The target is the DUF4936 domain-containing protein from Aquitalea: MISDFALLQSLQTIEESQPMSCELYVYYKICPEQAPLLLPRLRQMQAGLSAHGVQASLLCRQDEAQQDGLHTWMEVYRQVSDARMFTRQLQQALCDCGLDQVLTARHAEWFVPVAGEERQSRRRE

The starting nanobody, numbered sequentially along its chain: EVQLVESGGGLVQAGGSLRLSCVASGITVSKNVLAWYRQPPGNERDWVATILKGNTDYADSVKGRFTVSRDNAKNTLYLQMNSLEPEDTATYYCWDLQSRIWGQGTLVTVSS

Computed backbone of the complex, before any changes:
């Protein structure tokens, strides 16, 4: 019999190496007067990106930063299966709507589910 | 120093047209995000239109009636306003997103 442990480790490696759904969080500061200029273009950009199977949303920080009158906005992209490809798609979409020259201080952070959390949810379901 | 100077406001009958100008200095209109806002008497300042890299966006209340454009040689932003309604009465402002500088405004009064 081929080692069951080697087979199980191979299957676990395949499952763990399968693309996990990634999430991208992109945040920056805007002033209130920028909102009506940015909002339609961001919504159009995100609608186009959603056609690639990504769930997009736009949030603002609940506790507004009042030191300089700036608000923090956050773009959220969920169900990203290929982070490198999506990064290129997002950059192209920014260029297409002209936001690449406006939103120059974008901070981007990639997240994945905490290890083991999805397995606990699947066992209960 | 960034300056934005609006002109072209005045009194016009409903259904008429006006073209507003915003002459810029200290920025290049082709490279900046520029917008028109308006402040109706006794109200808050409302967004009207934006131009960025030739892409234009409009508030729903002015779509199909107003057109934003620019002349890069004159470093000037324009707002062509057609089919004017009394509700379009406001002081119109030019705004530069990058510098956050406002113009002084130009008054448009639309009579019925």
């Amino acid at each position: 019999m081929i080692s069951d442990f080697a087979l199980l480790q191979s299957l676990q490696t395949i499952e763990e190496s399968q693309p996990m759904s990634c999430e991208l969080y992109v945040y920056y500061k805007i002033c209130p007067e920028q909102a009506p200029l940015l909002l339609p273009r961001l919504r159009q950009m995100q609608a186009g990106l959603s056609a690639h199977g990504v769930q997009a949303s736009l949030l603002c920080r609940q506790d507004e930063a009042q030191q300089d009158g700036l608000h923090t906005w956050m773009e959220v992209y969920r169900q990203v299966s290929d982070a490198r490809m999506f990064t290129r798609q997002l950059q192209q979409a920014l260029c297409d709507c002209g936001l690449d020259q406006v939103l120059t201080a974008r901070h981007a952070e990639w997240f994945v589910p905490v290890a083991g959390e999805e397995r606990q949810s699947r066992r209960r379901e | 120093e960034v300056q934005l100077v609006e002109s072209g406001g005045g009194l016009v009958q409903a259904g008429g047209s006006l073209r507003l100008s915003c002459v810029a200095s200290g920025i290049t209109v082709s490279k900046n995000v520029l917008a028109w806002y308006r402040q109706p008497p006794g109200n808050e300042r409302d967004w009207v239109a934006t131009i960025l890299k030739g892409n234009t966006d409009y508030a729903d209340s002015v779509k199909g009636r107003f057109t934003v454009s620019r002349d890069n040689a004159k470093n000037t932003l324009y707002l062509q306003m057609n089919s004017l309604e009394p509700e379009d009465t406001a002081t119109y402002y030019c705004w530069d997103l990058q510098s956050r500088i406002w113009g002084q405004g130009t008054l448009v009064t639309v009579s019925s």

All structures and binding effects described here are computed, and none has been measured.

What happens with L97N, in the binder's CDR3? Predicted binding is much stronger. The starting design has no reliable placement on the target, whereas N97 forms a hydrogen bond with target Q34. A short amide plausibly suits this polar neighbor better than leucine does. This variant becomes the best design so far.

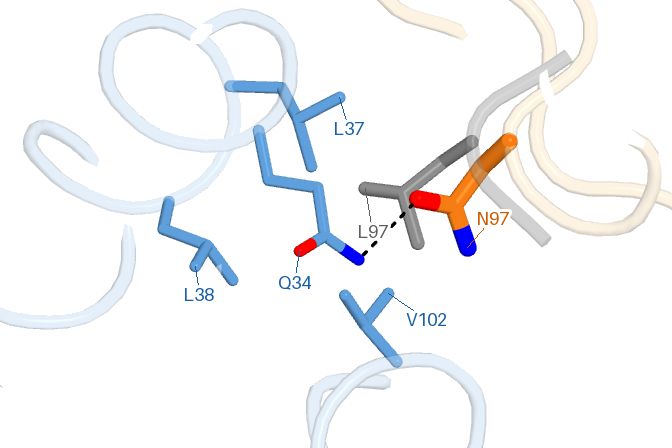
L97N beside target Q34, L37, L38 and V102, with the old side chain gray, the new one orange and target residues blue. Only one of the repeated predictions is pictured each time, with dashes for its possible hydrogen bonds; some don't hold up in repeat predictions, and the text doesn't count them.

How does N32Q/V33F, in CDR1, compare? Predicted affinity is lower, so neither swap is kept. Binder position 32 makes no lasting contact either way. V33 rests against target V102, and the larger F33 also reaches target L37, so the contacts do not explain the decline.

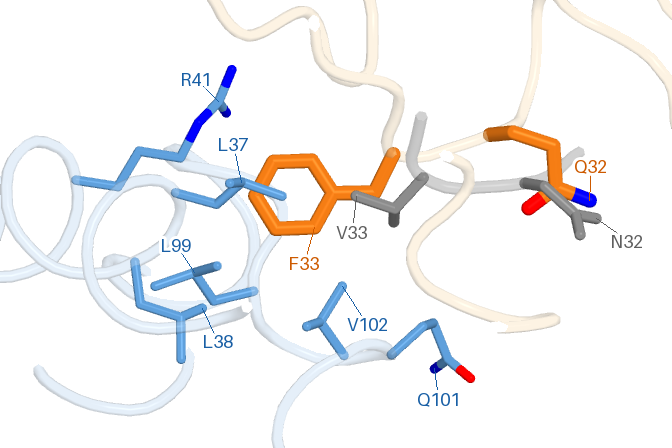
N32Q/V33F near target L37, L38, R41 and V102.

What if V33F comes with two CDR3 swaps, as V33F/W95Y/S99T? This variant is expected to be a much weaker binder. Binder V33 and W95 had covered target V102, E33 and L37, while S99 had no stable partner. Now the complex cannot be modelled reliably, and no single swap can be blamed.

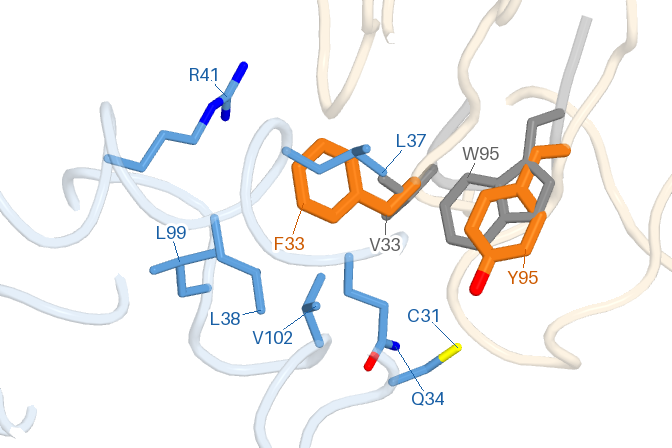
V33F and W95Y near target Q34, L37 and V102.

How does V33L/L52T/R100K fare? It is predicted to diminish binding sharply, and its placement is uncertain. It alters the binder's contact with target V102 through V33, with R41, G98 and Q101 through L52 in CDR2, and with C31 through R100 in CDR3. Any of these changes could matter.

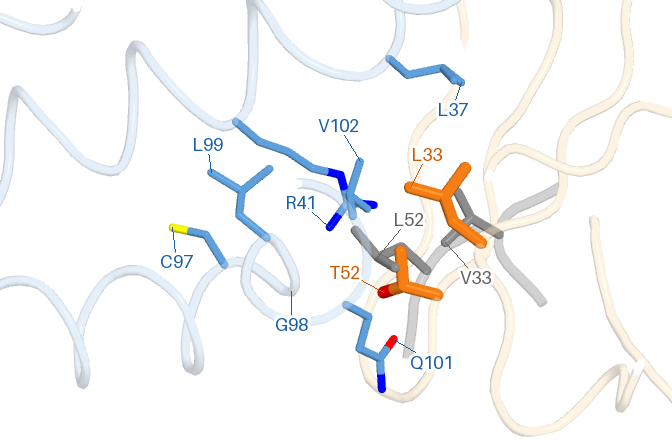
V33L and L52T near target R41, G98, Q101 and V102.

What does L52Y/N55D/N97H do? Predicted binding is far weaker, with no clear binding arrangement. Binder N55, in CDR2, had a backbone hydrogen bond to target R41, and N97 had its bond to target Q34. The rings at 52 and 97 may be hard to accommodate, though neither is tested alone.

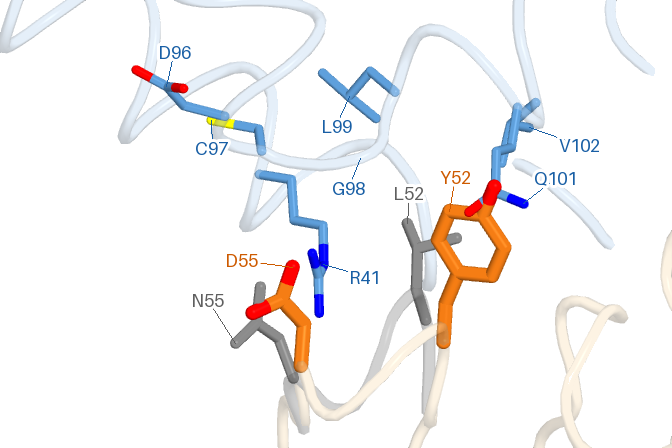
L52Y and N55D, laid onto the earlier design's pose, near target R41, D96 and G98.

Does Q98K, in CDR3, make a difference? It is predicted to be tolerated, with no clear gain, and is not kept. Binder Q98 only grazes target Q101, and lysine finds no lasting partner. Binder Y37 and D57 also stop resting against target P36 and R41, respectively, at little apparent cost.

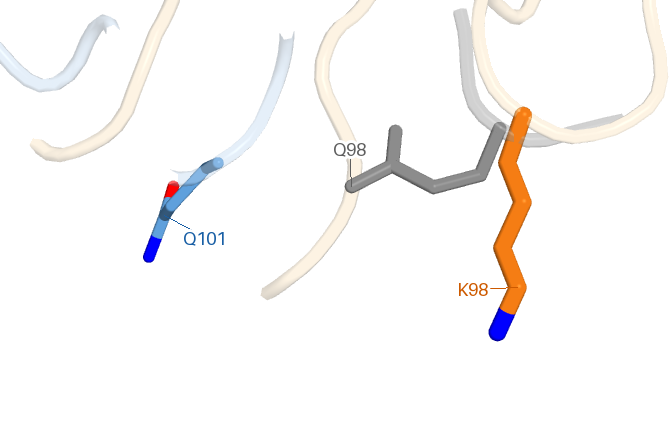
Q98K beside target Q101.

What about W95Y/Q98K? Predicted affinity is about the same, so the design stays as it is. Binder W95 lay against target E33 and L37, while the smaller Y95 just brushes Q34, and K98 again has no partner. Binder W47 and N97 take up contact with target L37, and D57 with P40. These gains may offset the losses, which include binder Y37 leaving target P36, and L52 and N55 leaving R41.

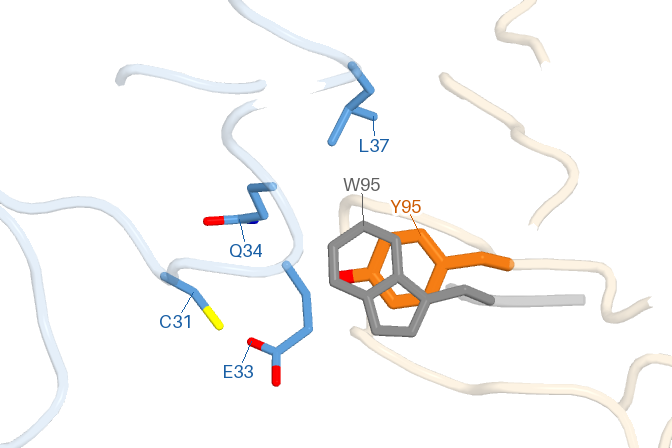
W95Y near target C31, E33, Q34 and L37.

Where does N32Q/L52V/N97A lead? The variant is expected to be a stronger binder. Binder Q32 still has no stable contact. V52 keeps only target G98 among leucine's partners, and A97 trades the hydrogen bond for light contact with target Q34, L37 and V102. Although binder N55 loses its bond to target R41, W47 gains target L37, D57 gains P40 and W95 gains C31. Smaller side chains may let the surrounding surfaces settle together. All three swaps carry forward as the best design so far.

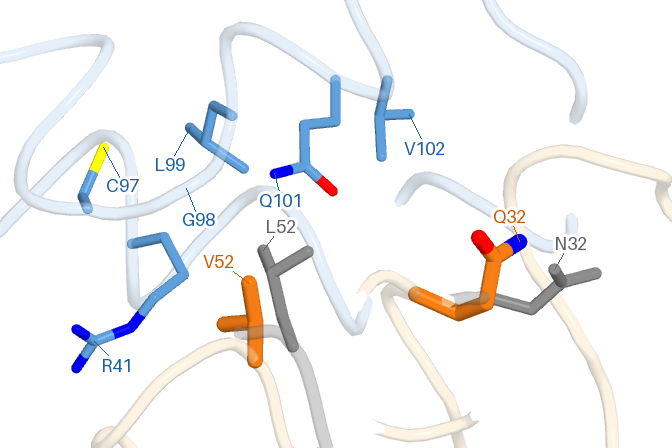
L52V and N32Q near target R41, G98, Q101 and V102.

What is the effect of V52T/W95Y/A97L? It is predicted to be very damaging. Binder T52 gains a hydrogen bond to target R41, and L97 presses against target Q34, L37 and V102. However, Y95 only skims target E33 and Q34, where tryptophan also covered C31 and L37. In CDR2, binder K53 loses target G98 and its bond to the C95 backbone, and D57 leaves target P40. Leucine's bulk may shift the whole binder, which would fit its poor showing in the starting design.

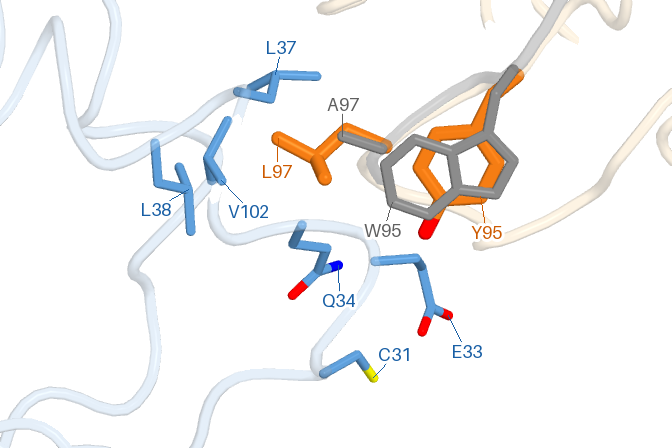
W95Y and A97L near target E33, Q34, L37 and V102.

How does the design respond to W95R/Q98H? Predicted affinity is much lower, and the binder has no dependable placement. The swaps remove binder W95's broad contact and the amide of Q98, which in the best design so far hydrogen-bonds to target Q101 and lies against V102. Charged arginine is probably a poor substitute for an aromatic ring beside target L37, but the histidine may also contribute.

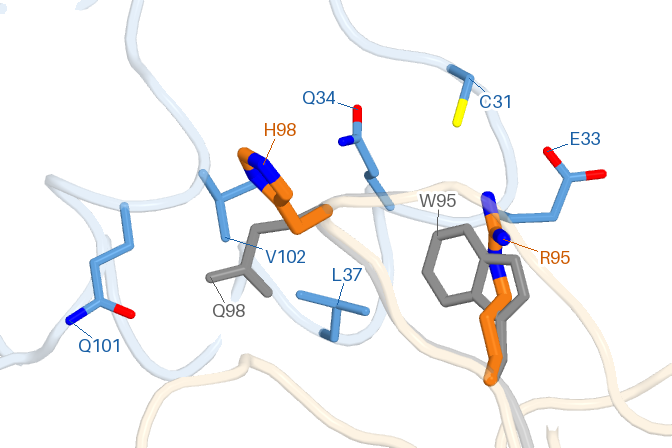
W95R/Q98H, laid onto the earlier design's pose, near target E33, Q34, L37 and Q101.

What does V52T do alone? Predicted binding is essentially unchanged, and valine stays. Threonine is similar in size but has a hydroxyl, and it exchanges contact with target G98 for a hydrogen bond to the target C97 backbone. Binder K53 loses target C95 and G98, perhaps cancelling the gain. V52T by itself therefore seems insufficient to explain the drop with V52T/W95Y/A97L.

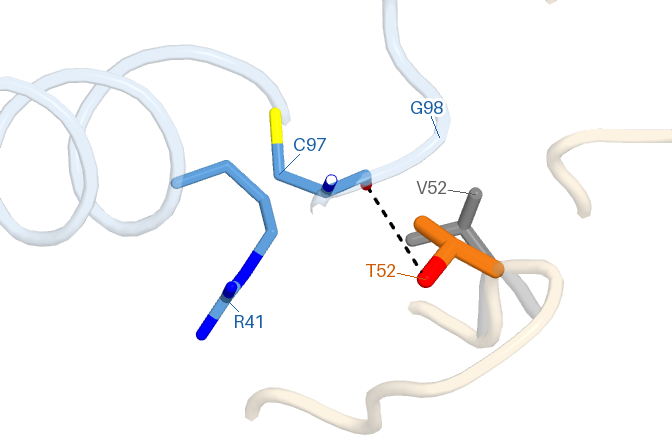
V52T near target R41, C97 and G98.

Does R100H matter? The swap is predicted to be tolerated, without a gain that would carry it forward. Binder R100 leans on target C31, and the shorter histidine only grazes C31 and Q34. Arginine's length and charge appear dispensable here.

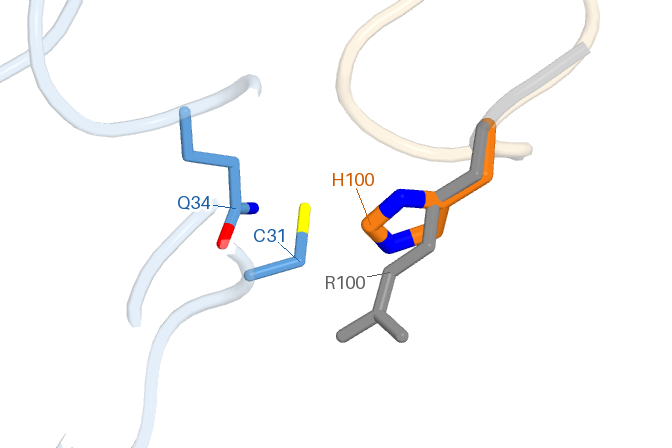
R100H near target C31 and Q34.

What about D57N, in CDR2? It is predicted to diminish binding greatly, leaving no reliable model of the complex. Binder D57 sits against target P40 and R41 and forms a salt bridge with R41. Asparagine has nearly the same shape but no charge, so this single swap points to the salt bridge as an anchor.

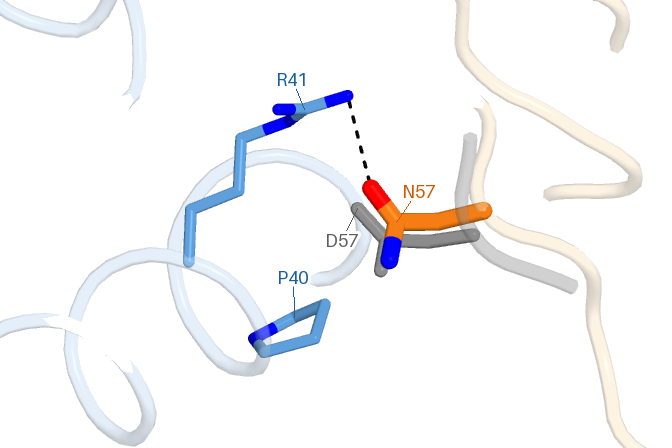
D57N near target P40 and R41.

How does V33F/W95Y fare on the best design so far? It is predicted to be advantageous. Binder V33 reached target L37 and V102, and F33 spreads further, over L38, R41 and G98. Binder Y95 gives up target C31 and E33 but keeps L37 and hydrogen-bonds to Q34, as does the backbone of binder A97. Binder T50, V52 and Q98 lose contact with target L37, G98 and V102, respectively. Both swaps appeared in earlier variants with weaker predicted binding, so their value seems to depend on their neighbors, perhaps the small V52 and A97. The pair is carried forward.

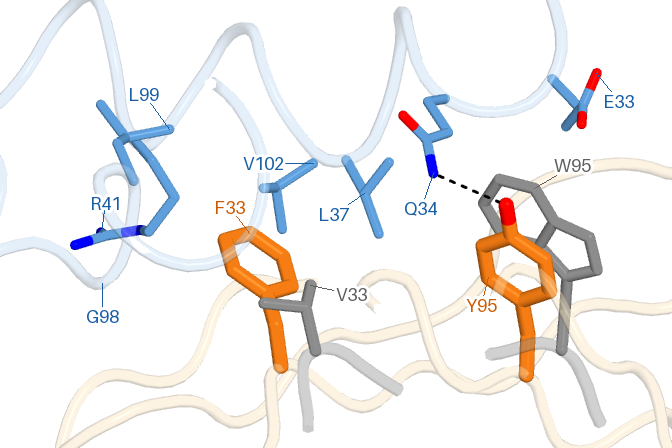
V33F/W95Y near target Q34, L37, R41 and V102.

What happens with K53E, in CDR2? This variant is expected to be a far weaker binder. Binder K53 hydrogen-bonds to the backbone of target C95 and rests on G98, whereas glutamate merely brushes target Q101. Binder Y37 gains target L37, but D57 loses P40. Glutamate cannot donate lysine's hydrogen bond, and nearby target D96 and D100 may repel it.

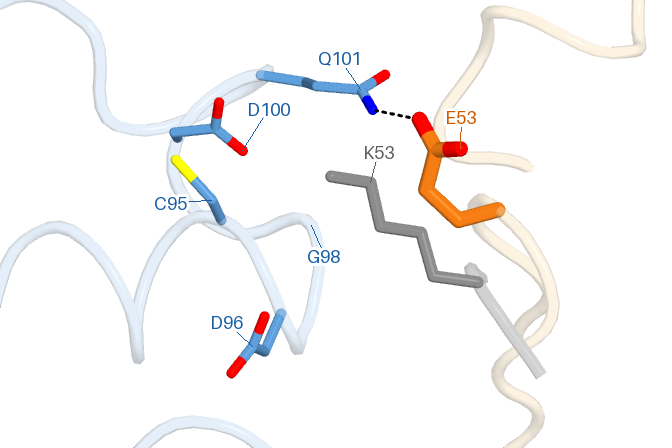
K53E near target C95, D96, G98, D100 and Q101.

What does Y95W/A97F/Q98N bring? Predicted binding is weaker. Binder W95 regains target E33 but lacks tyrosine's hydrogen bond to Q34. F97 keeps the backbone bond to target Q34 and extends over L37 and L38, while N98 moves from target Q101 to V102. Binder A35 and Y37 gain target L37 as W47 loses it, and F33 exchanges target R41 and G98 for L99. The added bulk may displace well-seated groups, though the swaps cannot be judged separately.

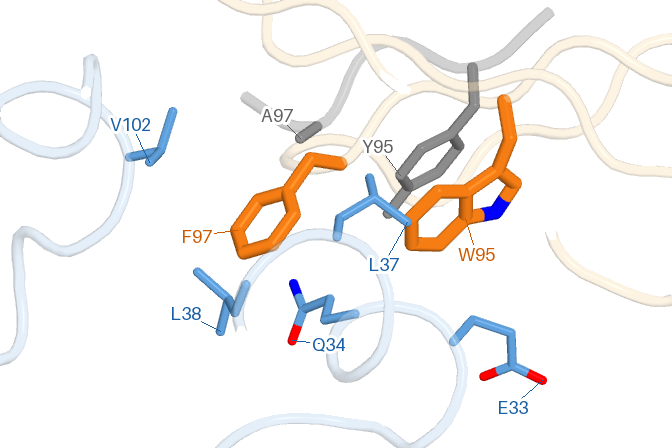
Y95W and A97F near target E33, Q34, L37, L38 and V102.

The best design overall carries N32Q/V33F/L52V/W95Y/L97A. It has a confidently modelled interface and much stronger predicted binding than the start: EVQLVESGGGLVQAGGSLRLSCVASGITVSKQFLAWYRQPPGNERDWVATIVKGNTDYADSVKGRFTVSRDNAKNTLYLQMNSLEPEDTATYYCYDAQSRIWGQGTLVTVSS

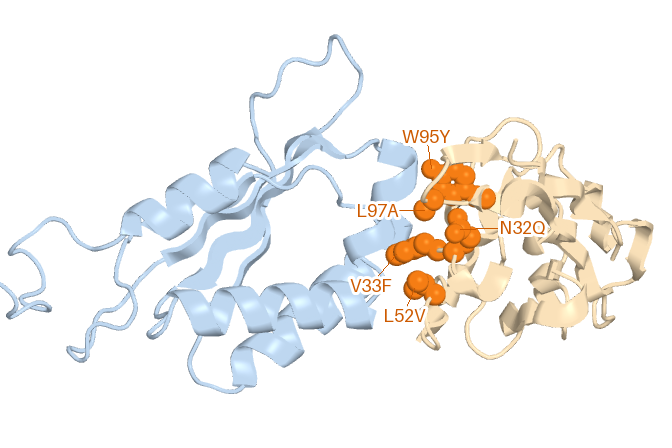
The final complex, with the target pale blue, the binder pale orange and side chains that differ from the start as orange spheres.

On this target, the predictions favor aromatic cover for a hydrophobic, largely helical surface. Binder F33 spans target L37, L38 and V102, framework W47 covers P36, L37 and P40, and Y95 meets L37 while hydrogen-bonding to Q34. These rings fare best alongside small residues, with valine at binder position 52 and alanine at 97.

Polar contacts complete the interface. The clearest preferences are a negative charge at binder position 57, paired with target R41, and lysine at 53, reaching the target C95 backbone. Binder N55 adds hydrogen bonds to target R41 and the D96 backbone, framework Y37 bonds to the target E33 backbone, and the K31 backbone bonds to target Q101. Binder position 100 appears more forgiving. The predictions argue against neutralizing binder D57 or reversing the charge of K53 and, less directly, against bulk at 97 or arginine at 95.